Target, the archaeal ParE toxin of the parDE type II toxin-antitoxin system: MYGLERYPACDRSIKRKCRKNREMQDALEAKITEILQNPHAFKPLRAPLEGLRRVHVLKSFVLVYKINEARNVVELVNFLHHDEAY

Starting binder, a nanobody, numbered sequentially along its chain: EVQLAESGGGLVEPGGSLRLSCAASGRGFSKMVMGWGRQAPGKQRELVATITRYGSTIYVDSVKGRFTISRDNAKNTVYLQMNSLKPEDTAVYYCNAIRNILQGRVKQSWGQGTQVTVSS

Here is the predicted structure of the unmutated complex.
């Protein structure tokens, strides 16, 4: 199984959005587990961002990650509500 | 630290069923994501089924509809019901526990494994 690392901004966003929110906790935990089972299952973004991959969590949230093959690690880059994407 | 002990493996004919059990010892079972991985000869270990702390399940496509993962937090036990078994399901099956997915420092533990053989 790949390792899991998080960018600091992603870690802060996860903690904030999961606080007192069991639905978000479960959905995000399930999605991260799914990514760790098969990191390549979700397609990369288009150039020049093709190193990044994006998945939905619940209706309005997006988890962005990349795969560091050299270190065998999934890196969680950001976790955003669609309105925060700017 | 958590220790994991699998049981329930064996030899079964194609189309048959087996139920694997995994007993966890140590603290914090109810806070773990639990799962089952398998490793066939000459292949890498793959997670095939997982269940979150709150009961959400994830399966790889090759076992969907045939395998069911469940947990009993009172008994610190996770189960894998395997139905409609095929020769390609032959592998050593390992129990898996994952902690701290949302808290930042992910830790993973594996059991010793139990052999499942599907053969005529």
């Amino acid at each position: 199984m790949y390792g899991l690392e998080r960018y600091p901004a992603c870690d802060r966003s996860i903690k904030r959005k999961c606080r007192k929110n069991r639905e978000m906790q479960d959905a995000l935990e399930a999605k991260i587990t799914e990514i760790l089972q098969n990191p390549h299952a979700f397609k990369p973004l288009r150039a020049p961002l093709e190193g990044l991959r994006r998945v939905h969590v619940l209706k309005s949230f997006v988890l962005v990650y990349k795969i560091n093959e050299a270190r065998n690690v999934v890196e969680l880059v950001n976790f955003l509500h669609h309105d925060e994407a700017y | 630290e958590v220790q994991l002990a699998e049981s329930g493996g064996g030899l079964v004919e194609p189309g048959g069923s087996l139920r694997l059990s995994c007993a966890a010892s140590g603290r914090g079972f109810s806070k773990m994501v639990m799962g089952w991985g398998r490793q066939a000869p000459g292949k890498q270990r793959e997670l095939v089924a997982t269940i979150t702390r709150y009961g959400s399940t994830i399966y790889v496509d090759s076992v969907k509809g045939r395998f069911t993962i469940s947990r009993d937090n009172a008994k610190n036990t996770v189960y894998l019901q395997m139905n409609s078994l095929k020769p390609e399901d032959t592998a050593v099956y390992y129990c898996n526990a994952i902690r701290n997915i949302l808290q930042g420092r992910v830790k993973q533990s594996w059991g010793q494994g139990t052999q499942v053989t599907v053969s005529s």

The site is mainly helical, running through the target's Arg22, Gln25, Asp26, Leu28, Glu29, Ile32, Thr33 and Gln37, with Met1 and the strand residues Leu4 and Arg6 alongside. The nanobody's CDR2 loop faces the area around Asp26, while CDR3 spans helix and strand. All structures and binding outcomes here are computed, not measured. Each mutant is built on the working design, the best so far, and compared with it.

Does S56V with I98V leave the target more firmly bound? No, less firmly, by prediction. In CDR2, valine cannot make Ser56's hydrogen bond to target Asp26, and in CDR3 the shorter Val98 loses steady contact with target Met1. Either loss could matter, and the starting sequence remains the working design.

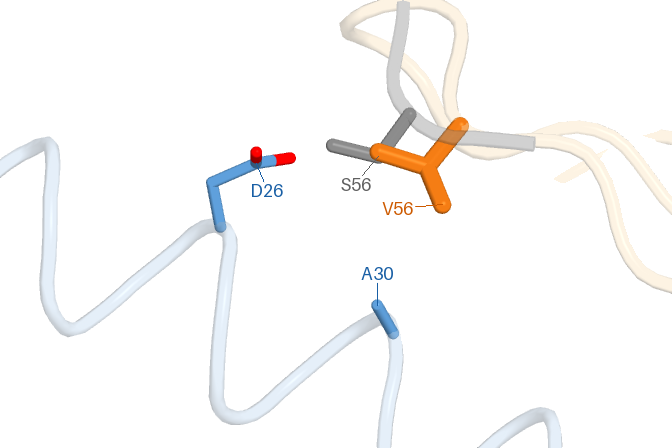
S56V beside target Asp26 and Ala30, with the old side chain gray, the new one orange and target residues blue, as in all close-ups. Each close-up shows one of several predicted models, with close polar atoms joined by dashes; the text follows the consensus of the predictions, so the two can differ.

What is expected of Y54F with L102K? Binding is likely impaired. In CDR2, Phe54 still lies against target Arg22 and Asp26 but lacks the hydroxyl for bonding to Gln25. In CDR3, Lys102 keeps a backbone hydrogen bond to target Arg6 but gives up leucine's packing on Gln25, Leu28 and Glu29, a patch that may suit a nonpolar side chain better.

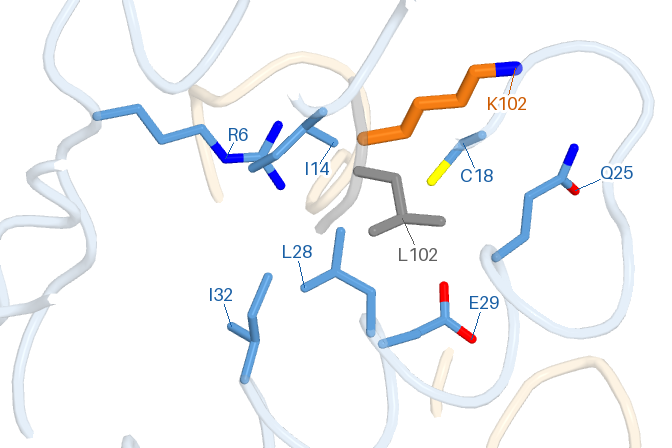
L102K among target Arg6, Gln25, Leu28, Glu29 and their neighbors.

Will the target be held less tightly after Y54S and G104A? No, about as tightly in the prediction. Ser54 touches only target Asp26, and Ala104 in CDR3 just grazes Arg6 and Asp11. Binder Thr52 and Ser56 lose their hydrogen bonds to Asp26, while Thr50 gains one to target Gln37, perhaps in compensation. The tie is not carried forward.

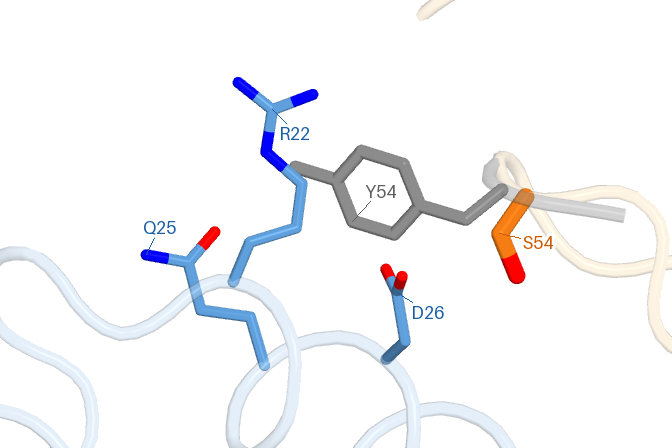
Y54S with target Arg22, Gln25 and Asp26.

Do Y54K and I58G give a firmer hold? No, the predicted hold is about the same. Lys54 trades the ring's contacts with target Arg22 and Gln25 for a salt bridge to Asp26, though binder Thr52 and Ser56 stop bonding to that aspartate. Gly58 in CDR2 sheds isoleucine's helix packing but makes a backbone hydrogen bond to target Gln37. Gains and losses seem to cancel, and neither mutation is kept.

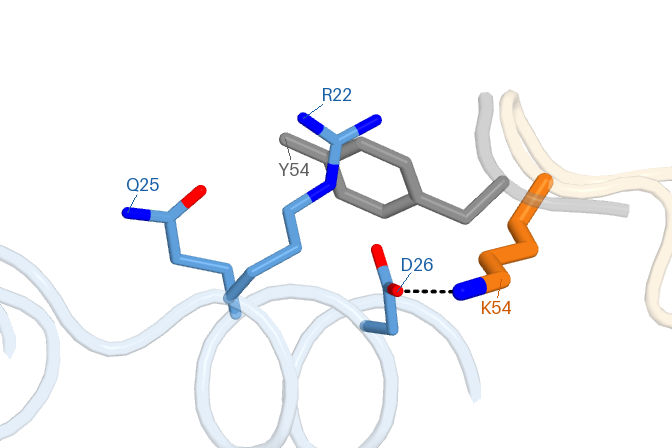
Y54K with target Arg22, Gln25 and Asp26.

How should T52A with S56T affect binding? It is likely improved, and this mutant becomes the working design. Ala52 gives up a hydrogen bond to target Asp26 and packs against it instead, while Thr56 engages it through both side chain and backbone. Binder Arg53, Tyr54 and Gly55 also gain backbone hydrogen bonds to Asp26. The pair plausibly lets CDR2 close around the carboxylate, outweighing lost contacts such as Tyr54's bond to target Gln25.

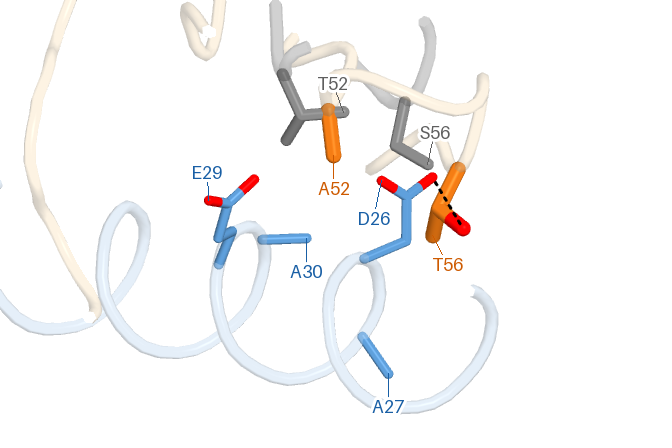
T52A and S56T with target Asp26, Ala27, Glu29 and Ala30.

Will Y54D and I101H loosen the grip? Yes, predicted binding is far weaker. The mutant has no reliable pose, so its contacts cannot explain the result. Asp54 would put a negative charge beside target Asp26, and His101 would put a polar ring where CDR3's isoleucine packed on target Glu29 and Ile32. Either could be disruptive.

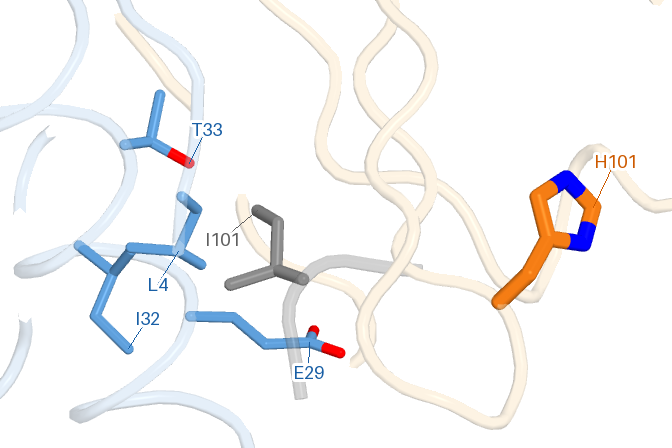
I101H laid onto the earlier design's pose, with target Leu4, Glu29, Ile32 and Thr33.

Is the target bound more firmly with V33G and Y54F? No, the prediction is less firmly. Phe54 preserves tyrosine's contacts with target Arg22 and Asp26. Gly33 in CDR1, however, loses valine's packing on target Glu29 and Thr33, and binder Leu102 also comes off Glu29. Poorer cover of the helix is a plausible cause, though the missing tyrosine hydroxyl cannot be excluded.

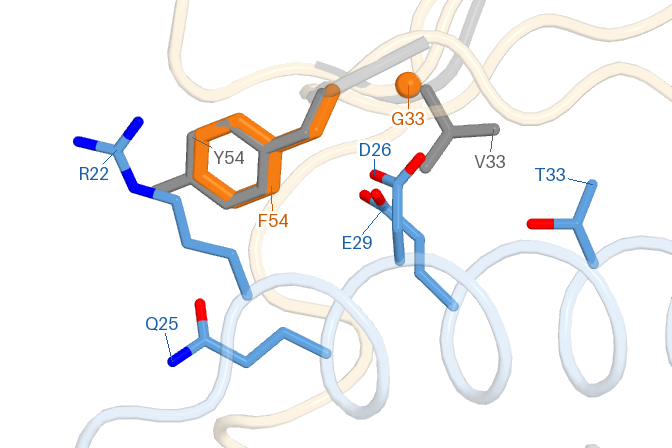
Y54F and V33G with target Arg22, Gln25, Asp26, Glu29 and Thr33.

What is the outlook for I58T with Q108E? Binding is likely improved, and both mutations join the working design. Thr58 only brushes target Ala30, where isoleucine packed on Ala30 and Glu34, and Glu108 in CDR3 rests on target Met1 as glutamine did. Those contacts do not explain the gain. It may come indirectly, since binder Arg53 adds packing and a backbone hydrogen bond to target Glu29, and Tyr54 now packs on Gln25.

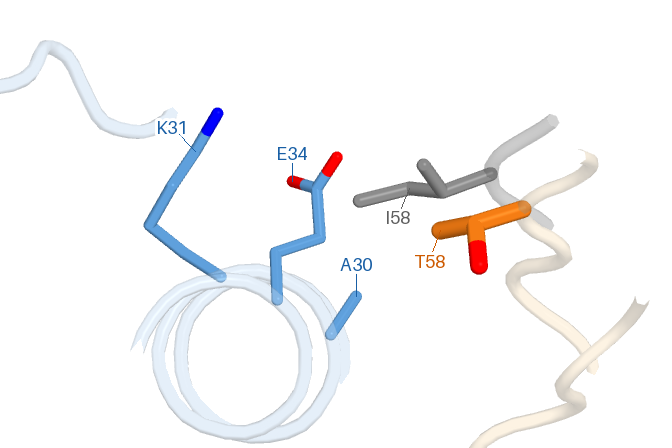
I58T with target Ala30, Lys31 and Glu34.

Do A52K and I101Y weaken binding? Yes, greatly, according to the prediction, and no trustworthy pose emerges. Ala52 sat against target Asp26, while Ile101 packed on target Glu29, Ile32 and Thr33 and made a backbone hydrogen bond to Arg6. Both replacements are bulkier, so crowding is a reasonable guess.

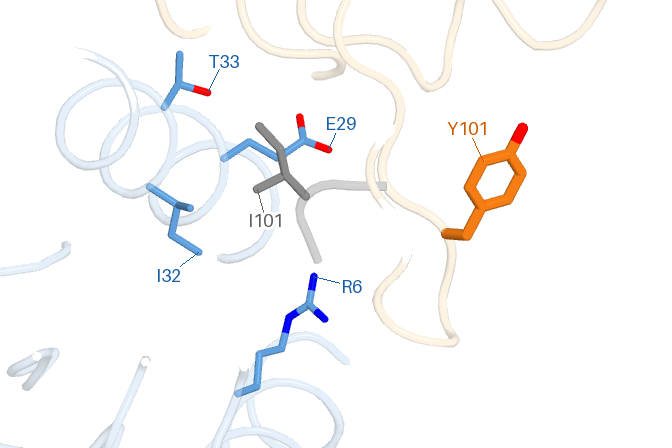
I101Y laid onto the earlier design's pose, with target Arg6, Glu29, Ile32 and Thr33.

Does Y54R with T56P secure the target more firmly? No, far less firmly in the model. Arg54 forms a salt bridge with target Asp26 but also approaches the like-charged Arg22. Pro56, with neither a hydroxyl nor a backbone NH, loses threonine's hold on Asp26, and binder Arg53 loses its backbone bonds to Asp26 and Glu29. The new salt bridge apparently cannot repay the disturbance to the loop.

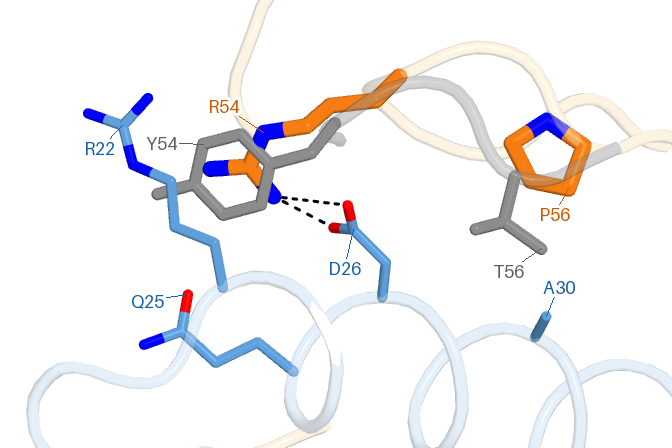
Y54R and T56P with target Arg22, Gln25, Asp26 and Ala30.

What should follow from L102E and G104L? Binding is likely to be severely impaired. Glu102 abandons leucine's packing on target Gln25, Leu28 and Glu29, perhaps repelled by that last residue. Leu104 packs on target Leu4 and Arg6, but the backbone hydrogen bonds from binder positions 100, 101 and 104 to Arg6 disappear. CDR3 thus seems to lose its footing on both helix and strand.

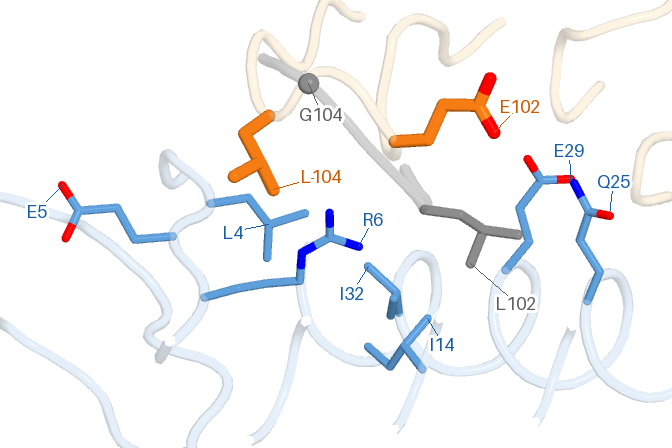
L102E and G104L with target Leu4, Arg6, Gln25, Glu29 and nearby residues.

Will binding be less tight with V33I and V106F? Yes, less tight is the prediction. Ile33 touches target Glu29 as valine did, and Phe106 in CDR3 reaches beyond target Leu4 to Met1, Gly3 and Leu36. Yet binder Asn100 and Ile101 lose their backbone bonds to Arg6, though Gln103 gains one. The larger ring may win its extra contact by displacing the loop.

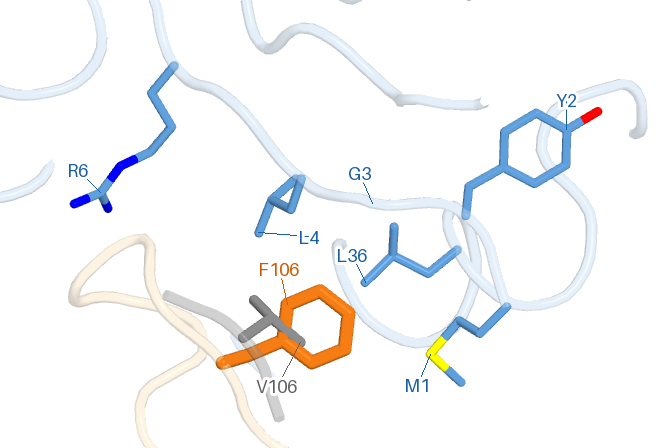
V106F with target Met1, Gly3, Leu4, Leu36 and their neighbors.

Do G55L and Q103R make for firmer binding? No, it is predicted to be about equally firm. Leu55 in CDR2 keeps the backbone hydrogen bond to target Asp26, which needs no particular side chain. Arg103 in CDR3 replaces a glutamine that hardly met target Arg6, and comes near the like-charged Lys15 at no evident net cost. The working design stands.

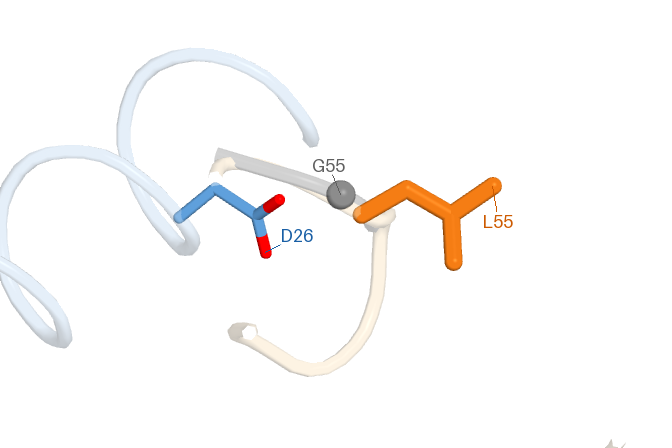
G55L beside target Asp26.

How is I98R with I101M expected to fare? Binding is likely impaired. Arg98, like the isoleucine before it, only skims the target near Met1 and Thr33. Met101 retains target Ile32 and the backbone bond to Arg6, but loses Glu29 and Thr33. Branched isoleucine may fit this helix surface better than a flexible, unbranched chain.

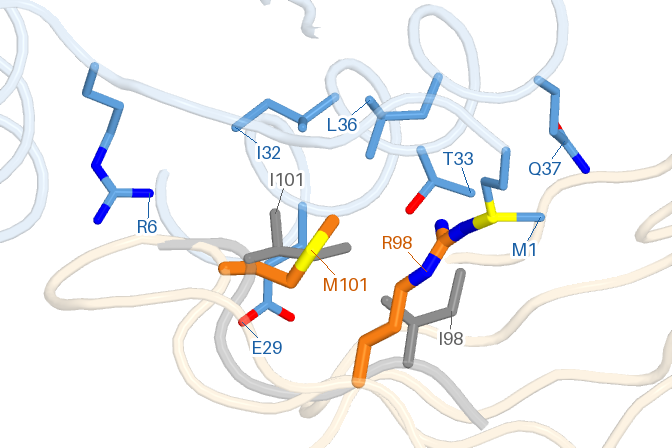
I101M and I98R with target Met1, Glu29, Ile32, Thr33 and nearby residues.

Will L102H and E108Q leave the target less tightly bound? Yes, the model expects so. His102 gains a hydrogen bond to target Glu29 and a backbone bond to Arg6, but no longer packs on Gln25 or Leu28, and binder Asn100 and Gly104 let go of Arg6. Gln108 still rests on target Met1. The new polar contacts seem a poor exchange for leucine's fit, although the lost charge at 108 may also count.

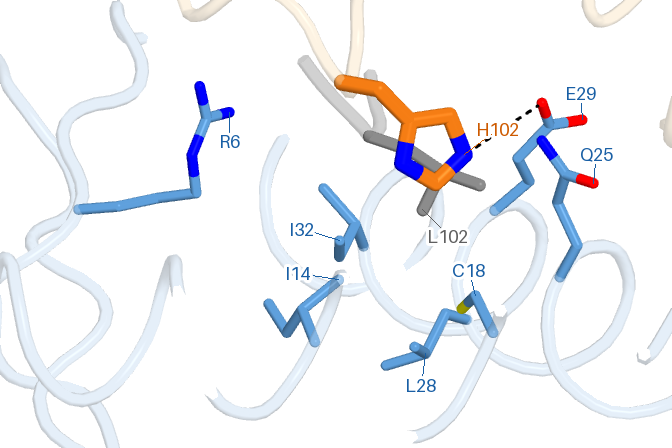
L102H among target Arg6, Gln25, Leu28, Glu29 and their neighbors.

Is the hold firmer after R53K and I101K? No, it is predicted to be much weaker. Lys53 in CDR2 keeps the salt bridge to target Glu29 and adds a hydrogen bond to Gln25, though the backbone bond to Glu29 goes. Lys101 loses the packing on target Glu29, Ile32 and Thr33 and the bond to Arg6. That makes position 101 the likelier cause, since a charged chain is poorly suited to covering Ile32.

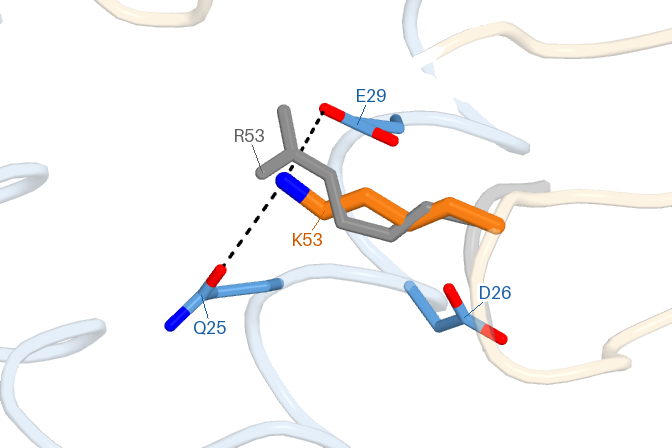
R53K with target Gln25, Asp26 and Glu29.

What is the forecast for R53N with N100Y? Binding is likely to be heavily impaired, and no dependable pose is found to show why. Neutral Asn53 cannot form arginine's salt bridge with target Glu29. Tyr100 adds bulk in CDR3 where asparagine made a backbone hydrogen bond to target Arg6. Either or both may be responsible.

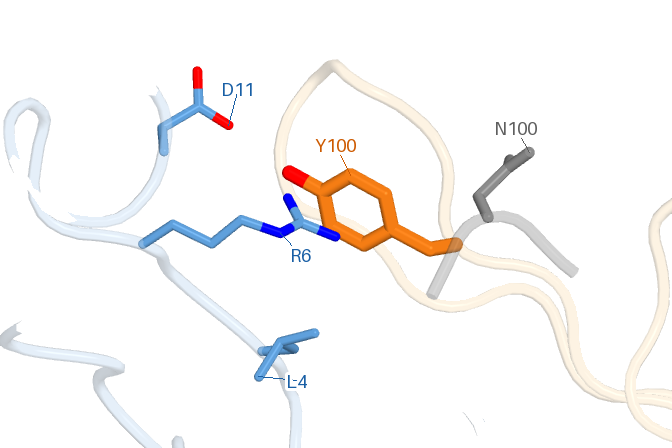
N100Y laid onto the earlier design's pose, with target Leu4, Arg6 and Asp11.

Will I98V and G104L reduce the tightness of binding? Yes, by prediction. Val98 does pack on target Met1, but Leu104 loses glycine's backbone bond to Arg6, which binder Leu102 and Gln103 now engage. Binder Arg53 and Tyr54 also lose contacts with target Glu29 and Gln25. A large side chain at 104 may shift CDR3 enough to unsettle CDR2.

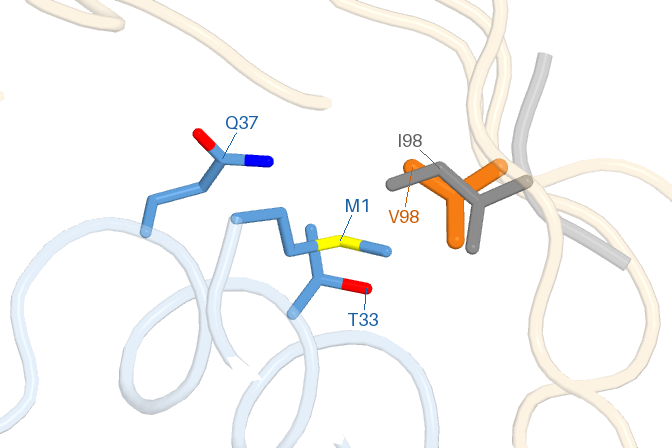
I98V with target Met1, Thr33 and Gln37.

Do G104M and E108S bind the target more firmly? No, less firmly in the computed result. Met104 packs on target Leu4, Arg6 and Leu76, but the backbone bonds from positions 100 and 104 to Arg6 go, as does part of binder Arg53's contact with Glu29. Ser108 scarcely reaches target Met1. Once more, added bulk at 104 accompanies lost backbone bonding, though the shorter residue at 108 may share the cost.

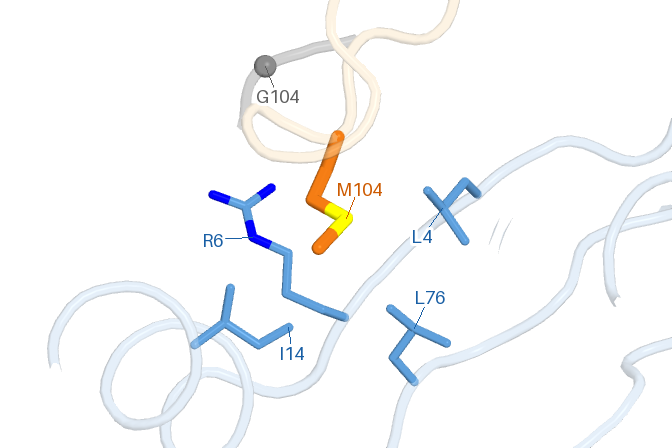
G104M with target Leu4, Arg6, Ile14 and Leu76.

The best design overall carries T52A, S56T, I58T and Q108E. It has a confidently modelled interface and is predicted to bind far better than the start: EVQLAESGGGLVEPGGSLRLSCAASGRGFSKMVMGWGRQAPGKQRELVATIARYGTTTYVDSVKGRFTISRDNAKNTVYLQMNSLKPEDTAVYYCNAIRNILQGRVKESWGQGTQVTVSS

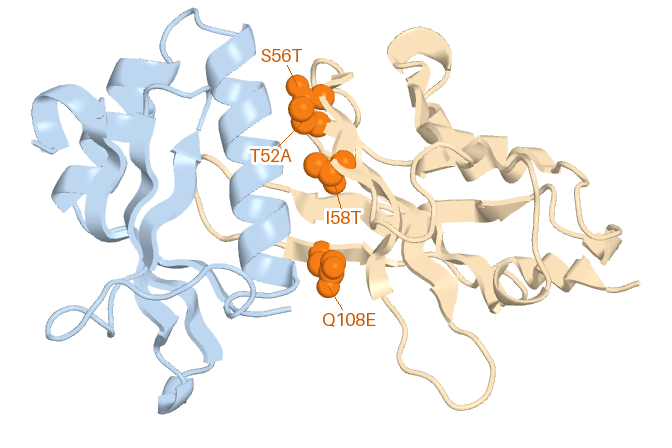
The whole final complex, with the target pale blue, the binder pale orange and the side chains that differ from the start as orange spheres.

So what does this target want from a binder? The predictions favor a CDR2 that surrounds target Asp26 with backbone hydrogen bonds, with small Ala52 and hydroxyl-bearing Thr56, and a positive Arg53 paired with target Glu29. Tyr54 covers target Arg22 and Gln25, although serine and lysine were tolerated there in the starting design. In CDR3 they favor branched, nonpolar Ile101 and Leu102 against the helix around target Leu28 and Ile32, with a small residue at 104 and backbone bonds to target Arg6. Val33 on target Glu29, Val106 on Leu4 and Glu108 on Met1 complete the rim, while position 58 needs little packing.

Because mutations came in pairs, these single-position lessons are inferences. The predictions argue against charges or rings at 101 and 102, bulk at 52, 100, 104 or 106, proline at 56 and a negative charge beside target Asp26. Extra packing tends not to pay when it costs backbone bonds to the target's Asp26 or Arg6.